# Side-chain changes in a minibinder against a bacterial HMA domain-containing protein

The target was a bacterial HMA domain-containing protein.

Target sequence: MVTRVYTVPDVSCQHCVRAITEELRKIAGVQAVEVDLTSKTVRVVTEDGVPEELVRRGIEAAGYSIAA

Starting binder sequence: PSVRAITQRFARVIREEDDEDEVQGAAARFAMEIEAVFRRAGASARQVLQARRAVNRFQARLFELRRQGRGRSRRLVEREARRFLREIRRIQNQ

Computed backbone of the complex, before any changes:
Amino acid sequence: MVTRVYTVPDVSCQHCVRAITEELRKIAGVQAVEVDLTSKTVRVVTEDGVPEELVRRGIEAAGYSIAA
Amino acid sequence: PSVRAITQRFARVIREEDDEDEVQGAAARFAMEIEAVFRRAGASARQVLQARRAVNRFQARLFELRRQGRGRSRRLVEREARRFLREIRRIQNQ
Repeated sequence: MVTRVYTVPDVSCQHCVRAITEELRKIAGVQAVEVDLTSKTVRVVTEDGVPEELVRRGIEAAGYSIAA
Repeated sequence: PSVRAITQRFARVIREEDDEDEVQGAAARFAMEIEAVFRRAGASARQVLQARRAVNRFQARLFELRRQGRGRSRRLVEREARRFLREIRRIQNQ
């Protein structure tokens, strides 16, 4: 299992959580998604073979930018 | 309803509603309504994604105003709404 944490400054409300979670759950091997509205972070737990780029593209497809 | 009308309704909720569940519901409805305007107009996938991004930035700034205790300011909230409407018009014209 691999844990990745992304800063996503524009998460602001409960529907953001649902939108991001739904996009990331479409990715095979995604095991858990946690969105923290206070710290503006998205924490993703995946199986080892899931490419980071696929996770990043999922967050962006939901309409959110990832901070550097 | 027009993007302007949808936006003004949401801005009013931000300024006036104290019930956080109602505010969160309004935010979800706002996002859906804006996207529906673009889809109904036959917008490209890129335009729809750009609109989602604009909505997300706008909502983030409005929720930040509320967290700072400034959500009741008509001036500040309407400034953000005008910024959003300019961005949406730019996307619609692509």

All structures and binding outcomes described here were predicted by computation rather than measured.

## 1. A27I/F63L

In the starting binder, A27 on helix 2 grazed target H15, and F63 on helix 3 lay against target S12 and C13. A27I/F63L was predicted to be a large regression from the starting design. The variant could not be placed reliably on the target. Losing the aromatic ring may have loosened the packing, but the two changes were not separated.

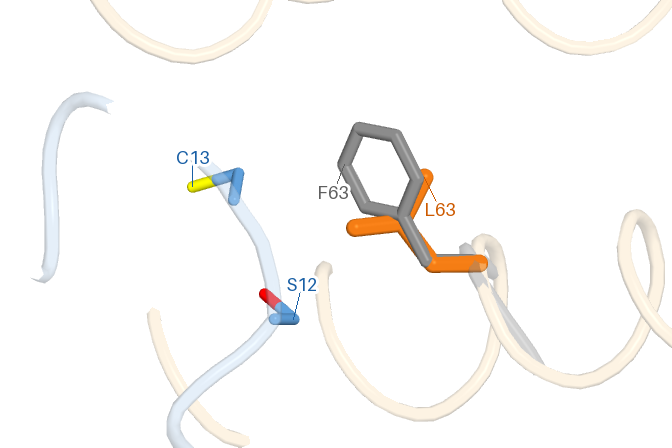
F63L near target S12 and C13, overlaid on the earlier pose, with the old side chain gray, the new one orange and target residues blue. Here and below, any dashes link polar atoms that lie close in one sampled model; the description keeps to bonds found in a majority of the models.

## 2. R57H/F63T

Binder R57 lightly touched target D10, while F63 covered target S12 and C13. For R57H/F63T, binding was expected to fall sharply. No dependable complex emerged. Threonine offers much less packing surface than phenylalanine, although the shorter side chain at position 57 may also have contributed.

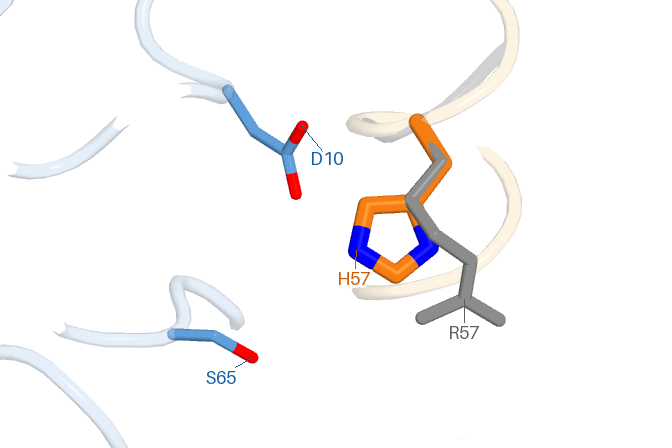
R57H near target D10 and S65, overlaid on the earlier pose.

## 3. Q24D/R53K

Q24, on binder helix 2, rested against target C13 and Q14 and hydrogen-bonded to the Q14 backbone; R53, on helix 3, lay over target G63. When introduced together, Q24D/R53K improved predicted binding, and the variant became the running best. D24 kept both interactions with Q14 but no longer packed against C13, and K53 still covered G63. These contacts did not explain the gain.

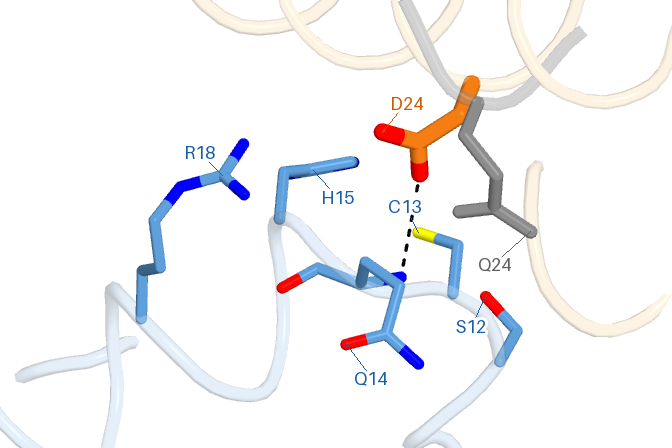
Q24D with target S12, C13, Q14, H15 and R18.

## 4. Q8R/A28H

Binder Q8, on helix 1, had no persistent contact with the target, whereas A28, on helix 2, sat against target H15. In the Q8R/A28H variant, predicted recognition of the target was poorer. Its binding geometry was uncertain. Position 28 was the likelier cause, since only it lay in the interface.

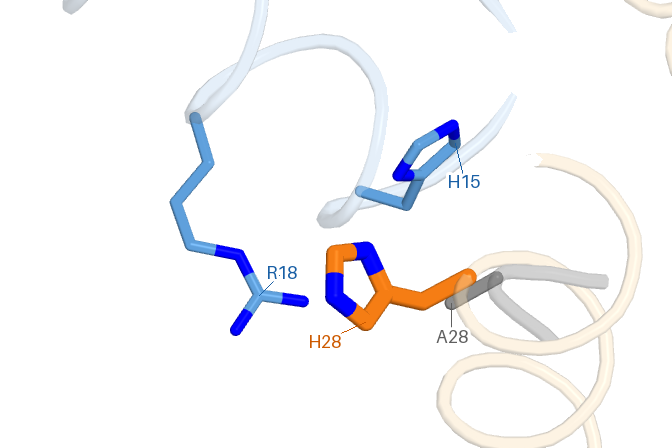
A28H with target H15 and R18.

## 5. A28H

A28H alone replaced the binder methyl group that met target H15. It was a predicted regression from the running best, again without a reliable placement. Histidine was therefore unfavorable in this background even without Q8R, perhaps because its ring could not be accommodated around H15.

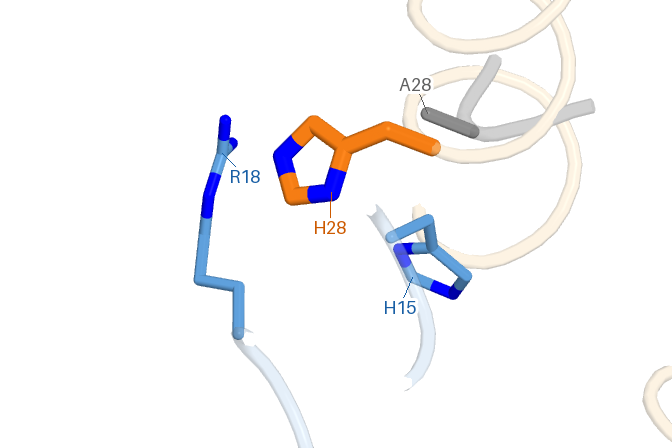
The single change A28H beside target H15 and R18.

## 6. V48E

Binder V48, on helix 3, made no lasting contact with the target. For V48E, binding was expected to hold about level, and the change was not retained. E48 also stayed clear of the target, which probably explains why a charge was tolerated. Binder R52 gained packing against target A62 and G63, with no evident benefit.

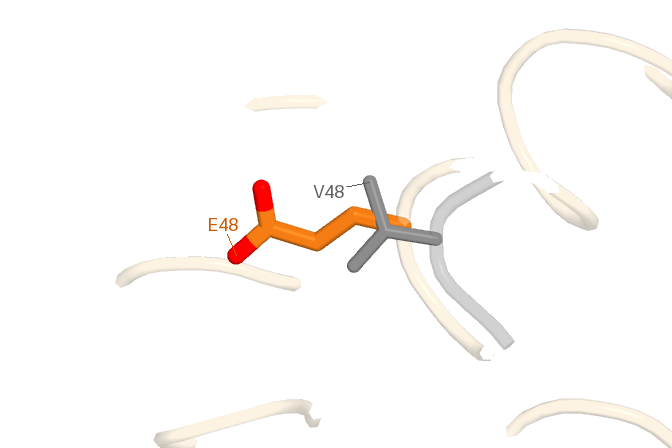
V48E, with no target residue near enough to be drawn.

## 7. F63H

The ring of binder F63 rested on target S12 and C13. Introducing F63H had essentially no effect on predicted binding, and phenylalanine was kept. H63 packed against S12 and hydrogen-bonded to its backbone, a bond that may have offset the lost packing against C13.

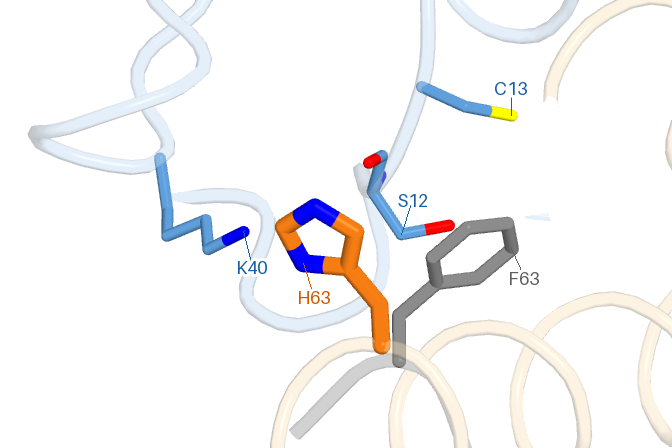
F63H with target S12, C13 and K40.

## 8. D24N/A28L

Binder D24 touched target Q14 and bonded to its backbone, while A28 met target H15. In the D24N/A28L variant, computed recognition was far poorer. No trustworthy bound arrangement was found. Leucine may have crowded H15, or the negative charge at position 24 may have mattered.

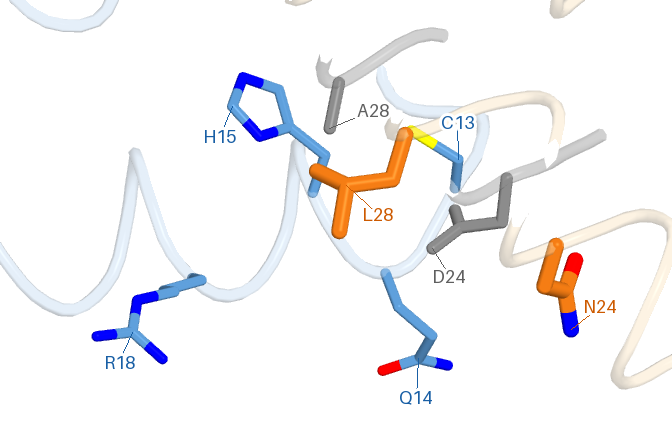
D24N/A28L with target C13, Q14, H15 and R18.

## 9. R57K/Q59L

On binder helix 3, R57 only brushed target D10, and Q59 hydrogen-bonded to target H15. R57K/Q59L was a large predicted improvement on the running best, and both changes were carried forward. K57 formed a salt bridge with D10, while L59 made glancing contact with target S12, C13 and H15. Binder A31 now packed against H15, and D24 lost its bond to the target Q14 backbone. The shorter lysine may have placed its charge better than arginine, and leucine may have let H15 settle against helix 2, but neither change was tested alone.

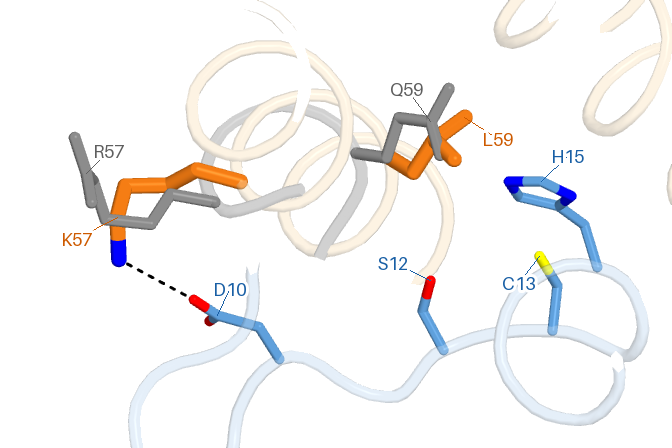
R57K/Q59L with target D10, S12, C13 and H15.

## 10. R52Q

Binder R52, on helix 3, hydrogen-bonded to the backbone of A61 in a target helix. For R52Q, binding was expected to fall steeply. Q52 only skimmed target A61 and G63, and binder N56 lost a hydrogen bond to the target A62 backbone. Arginine's reach and charge probably secured this region and helped position N56.

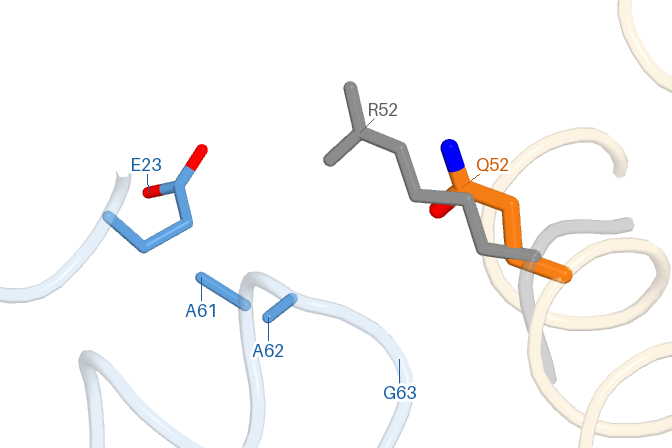
R52Q with target E23, A61, A62 and G63.

## 11. A28H

Binder A28 still lay against target H15 when A28H was tried in the design carrying R57K/Q59L. Introduced into this binder, the change improved predicted binding and joined the running best. H28 packed against and hydrogen-bonded to both target H15 and R18, and binder D24 regained its bond to the target Q14 backbone.

The same change had been unfavorable in trial 5, and the backgrounds differed only by R57K/Q59L. One plausible reading is that binder Q59 had tied up H15, and its replacement freed that target residue for a new partner.

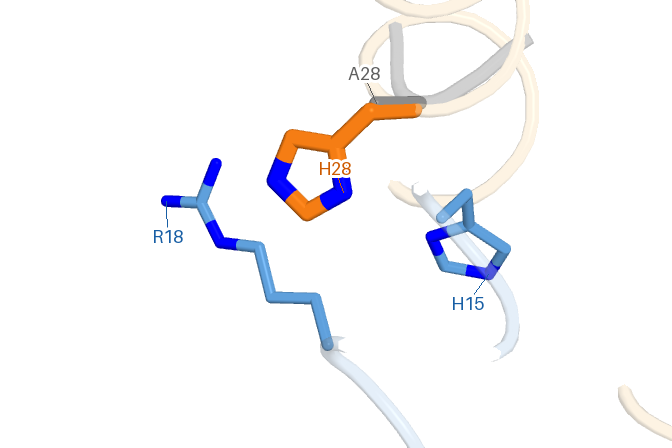
A28H alongside target H15 and R18.

## 12. H28Y/A60Y

Binder H28 engaged target H15 and R18, and A60, on helix 3, sat against target D10. In the H28Y/A60Y variant, predicted recognition was much poorer. The complex was too uncertain for contacts to be assigned. Either tyrosine could have been too large for the space it inherited.

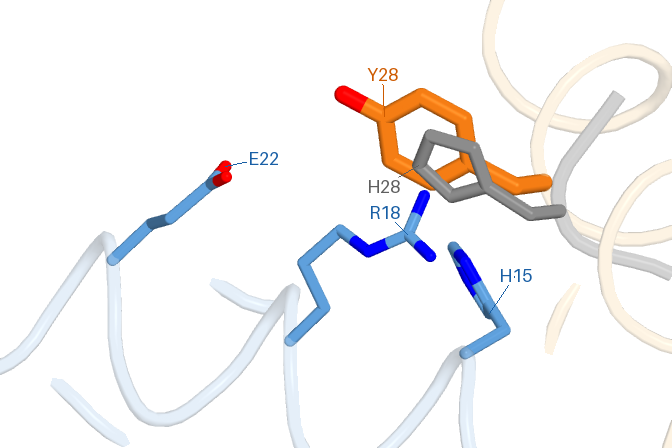
H28Y with target H15, R18 and E22.

## 13. H28F/F63E

H28F/F63E replaced two binder rings, one bonded to target H15 and R18 and the other resting on target S12 and C13. It was a large predicted regression from the running best, with no credible placement. Phenylalanine cannot reproduce histidine's hydrogen bonds, and glutamate puts a charge where a nonpolar ring had been; either might account for the loss.

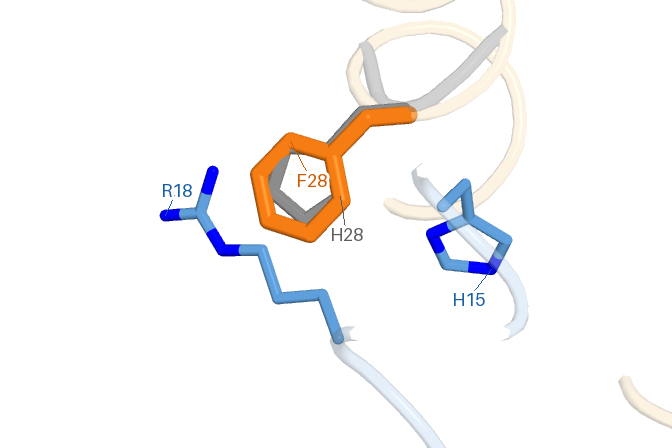
H28F near target H15 and R18, overlaid on the earlier pose.

## 14. N56K

Binder N56, on helix 3, hydrogen-bonded to the backbone of target A62 and G63, and both bonded to and packed against target Y64. For N56K, binding was expected to drop greatly. No reliable complex was obtained. Asparagine's compact amide both donates and accepts hydrogen bonds, a role that the longer, donor-only lysine probably could not fill.

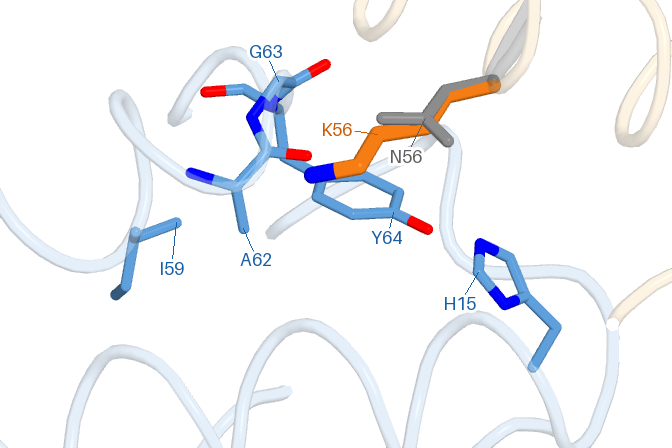
N56K near target A62, G63 and Y64, overlaid on the earlier pose.

## 15. K57R/L59F

Binder K57 formed the salt bridge with target D10, and L59 lightly touched target S12, C13 and H15. When introduced, K57R/L59F severely impaired predicted binding. R57 merely grazed D10, F59 packed against H15, and binder D24 lost its bond to the target Q14 backbone. The missing salt bridge was a plausible cause, though the larger ring may also have disturbed the fit around H15.

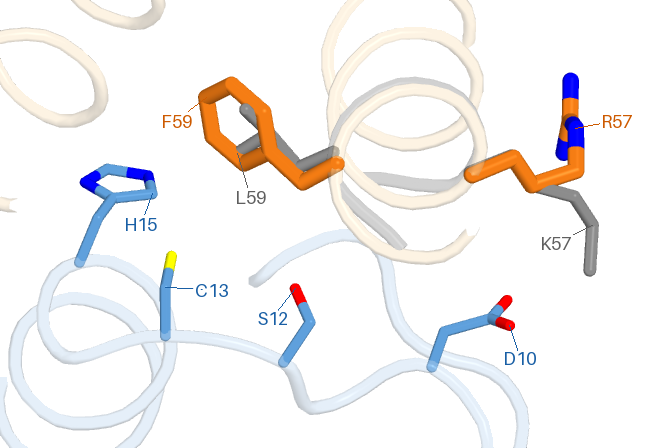
K57R/L59F with target D10, S12, C13 and H15.

## 16. L49M/L59K

On binder helix 3, L49 lay against target A61, while L59 bordered target S12, C13 and H15. In the L49M/L59K variant, modelled recognition was far poorer. Its position on the target was unresolved. Partly burying a lysine near H15 could have been costly, but an effect of the more flexible methionine could not be excluded.

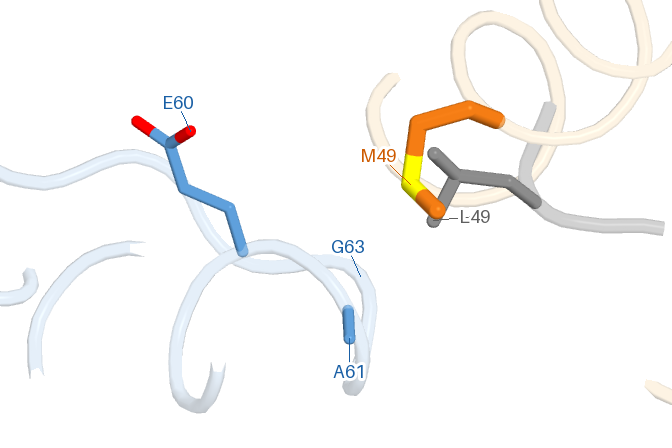
L49M with target E60, A61 and G63.

## 17. H28Q/N56Y

Binder H28 hydrogen-bonded to target H15 and R18, and N56 to target A62, G63 and Y64. H28Q/N56Y was computed to be a major regression from the running best. No dependable contacts could be read. Together with trial 14, this suggested that position 56 had little room for larger side chains, although H28Q may have shared responsibility.

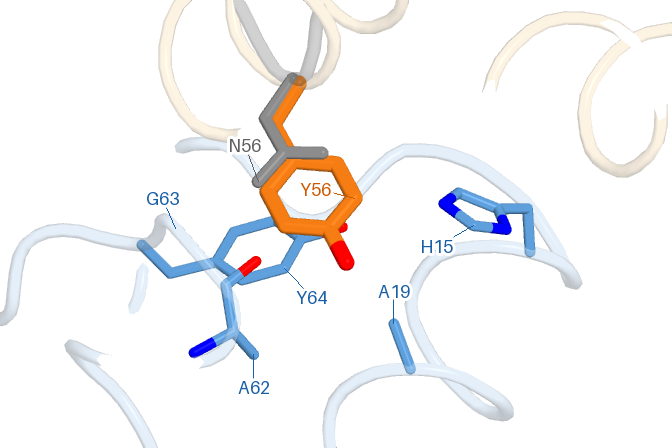
N56Y near target A62, G63 and Y64, overlaid on the earlier pose.

## 18. A60K/F63I

Binder A60 rested against target D10, and F63 against target S12 and C13. For A60K/F63I, binding was expected to fall, so the running best stood. K60 formed a salt bridge with D10, packed against D10 and S12, and hydrogen-bonded to the target P9 backbone. I63 packed against S12 alone, and binder D24 lost its bond to the target Q14 backbone. These losses may have outweighed the new lysine contacts.

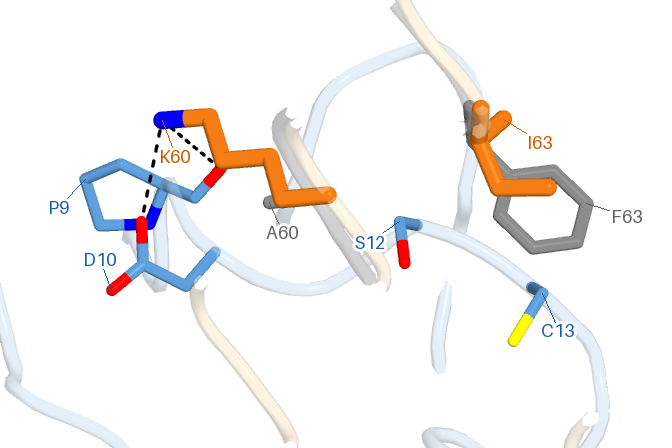
A60K/F63I with target P9, D10, S12 and C13.

## The final design and the target's preferences

The best design came from trial 11 and carried Q24D/A28H/R53K/R57K/Q59L. It was predicted to bind far better than the starting design, with a confidently modelled interface.

Final binder sequence: PSVRAITQRFARVIREEDDEDEVDGAAHRFAMEIEAVFRRAGASARQVLQARKAVNKFLARLFELRRQGRGRSRRLVEREARRFLREIRRIQNQ

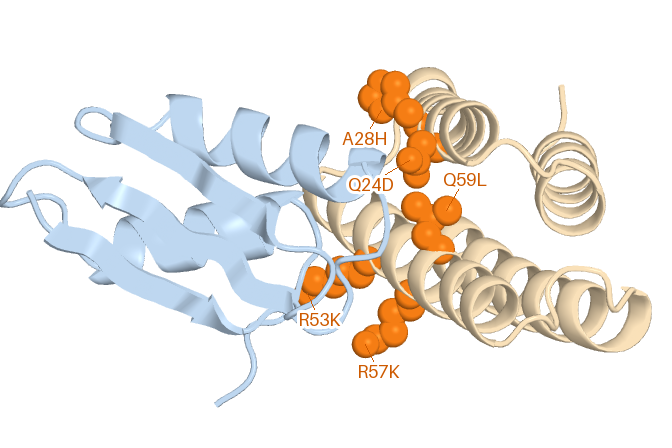
The final complex, with the target pale blue, the binder pale orange and side chains that differ from the start as orange spheres.

On binder helix 3, the predictions most clearly favored keeping R52 and N56, since replacing either alone was very costly. The long, cationic R52 reached the target A61 backbone and, in the final complex, formed a salt bridge with target E23. The short amide of N56 bonded to target A62, G63 and Y64. Binder L49 and K53 supplied adjacent packing, though their individual contributions were not established.

Facing the target loop that carries D10, S12 and C13, the predictions favored binder K57 for its salt bridge, together with the medium-sized, nonpolar L59. They also favored keeping the small A60 and a flat ring at position 63, either phenylalanine or histidine. On binder helix 2, the preferred design set D24 against target Q14, A31 against target H15, and the hydrogen-bonding ring of H28 against target H15 and R18. That histidine helped only once R57K/Q59L was present.

The predictions argued against glutamine at binder position 52 and lysine at 56. Less certainly, because these changes came in pairs, they also disfavored leucine, glutamine or larger rings at 28, tyrosine at 56, lysine or phenylalanine at 59, large residues at 60, and nonaromatic residues at 63.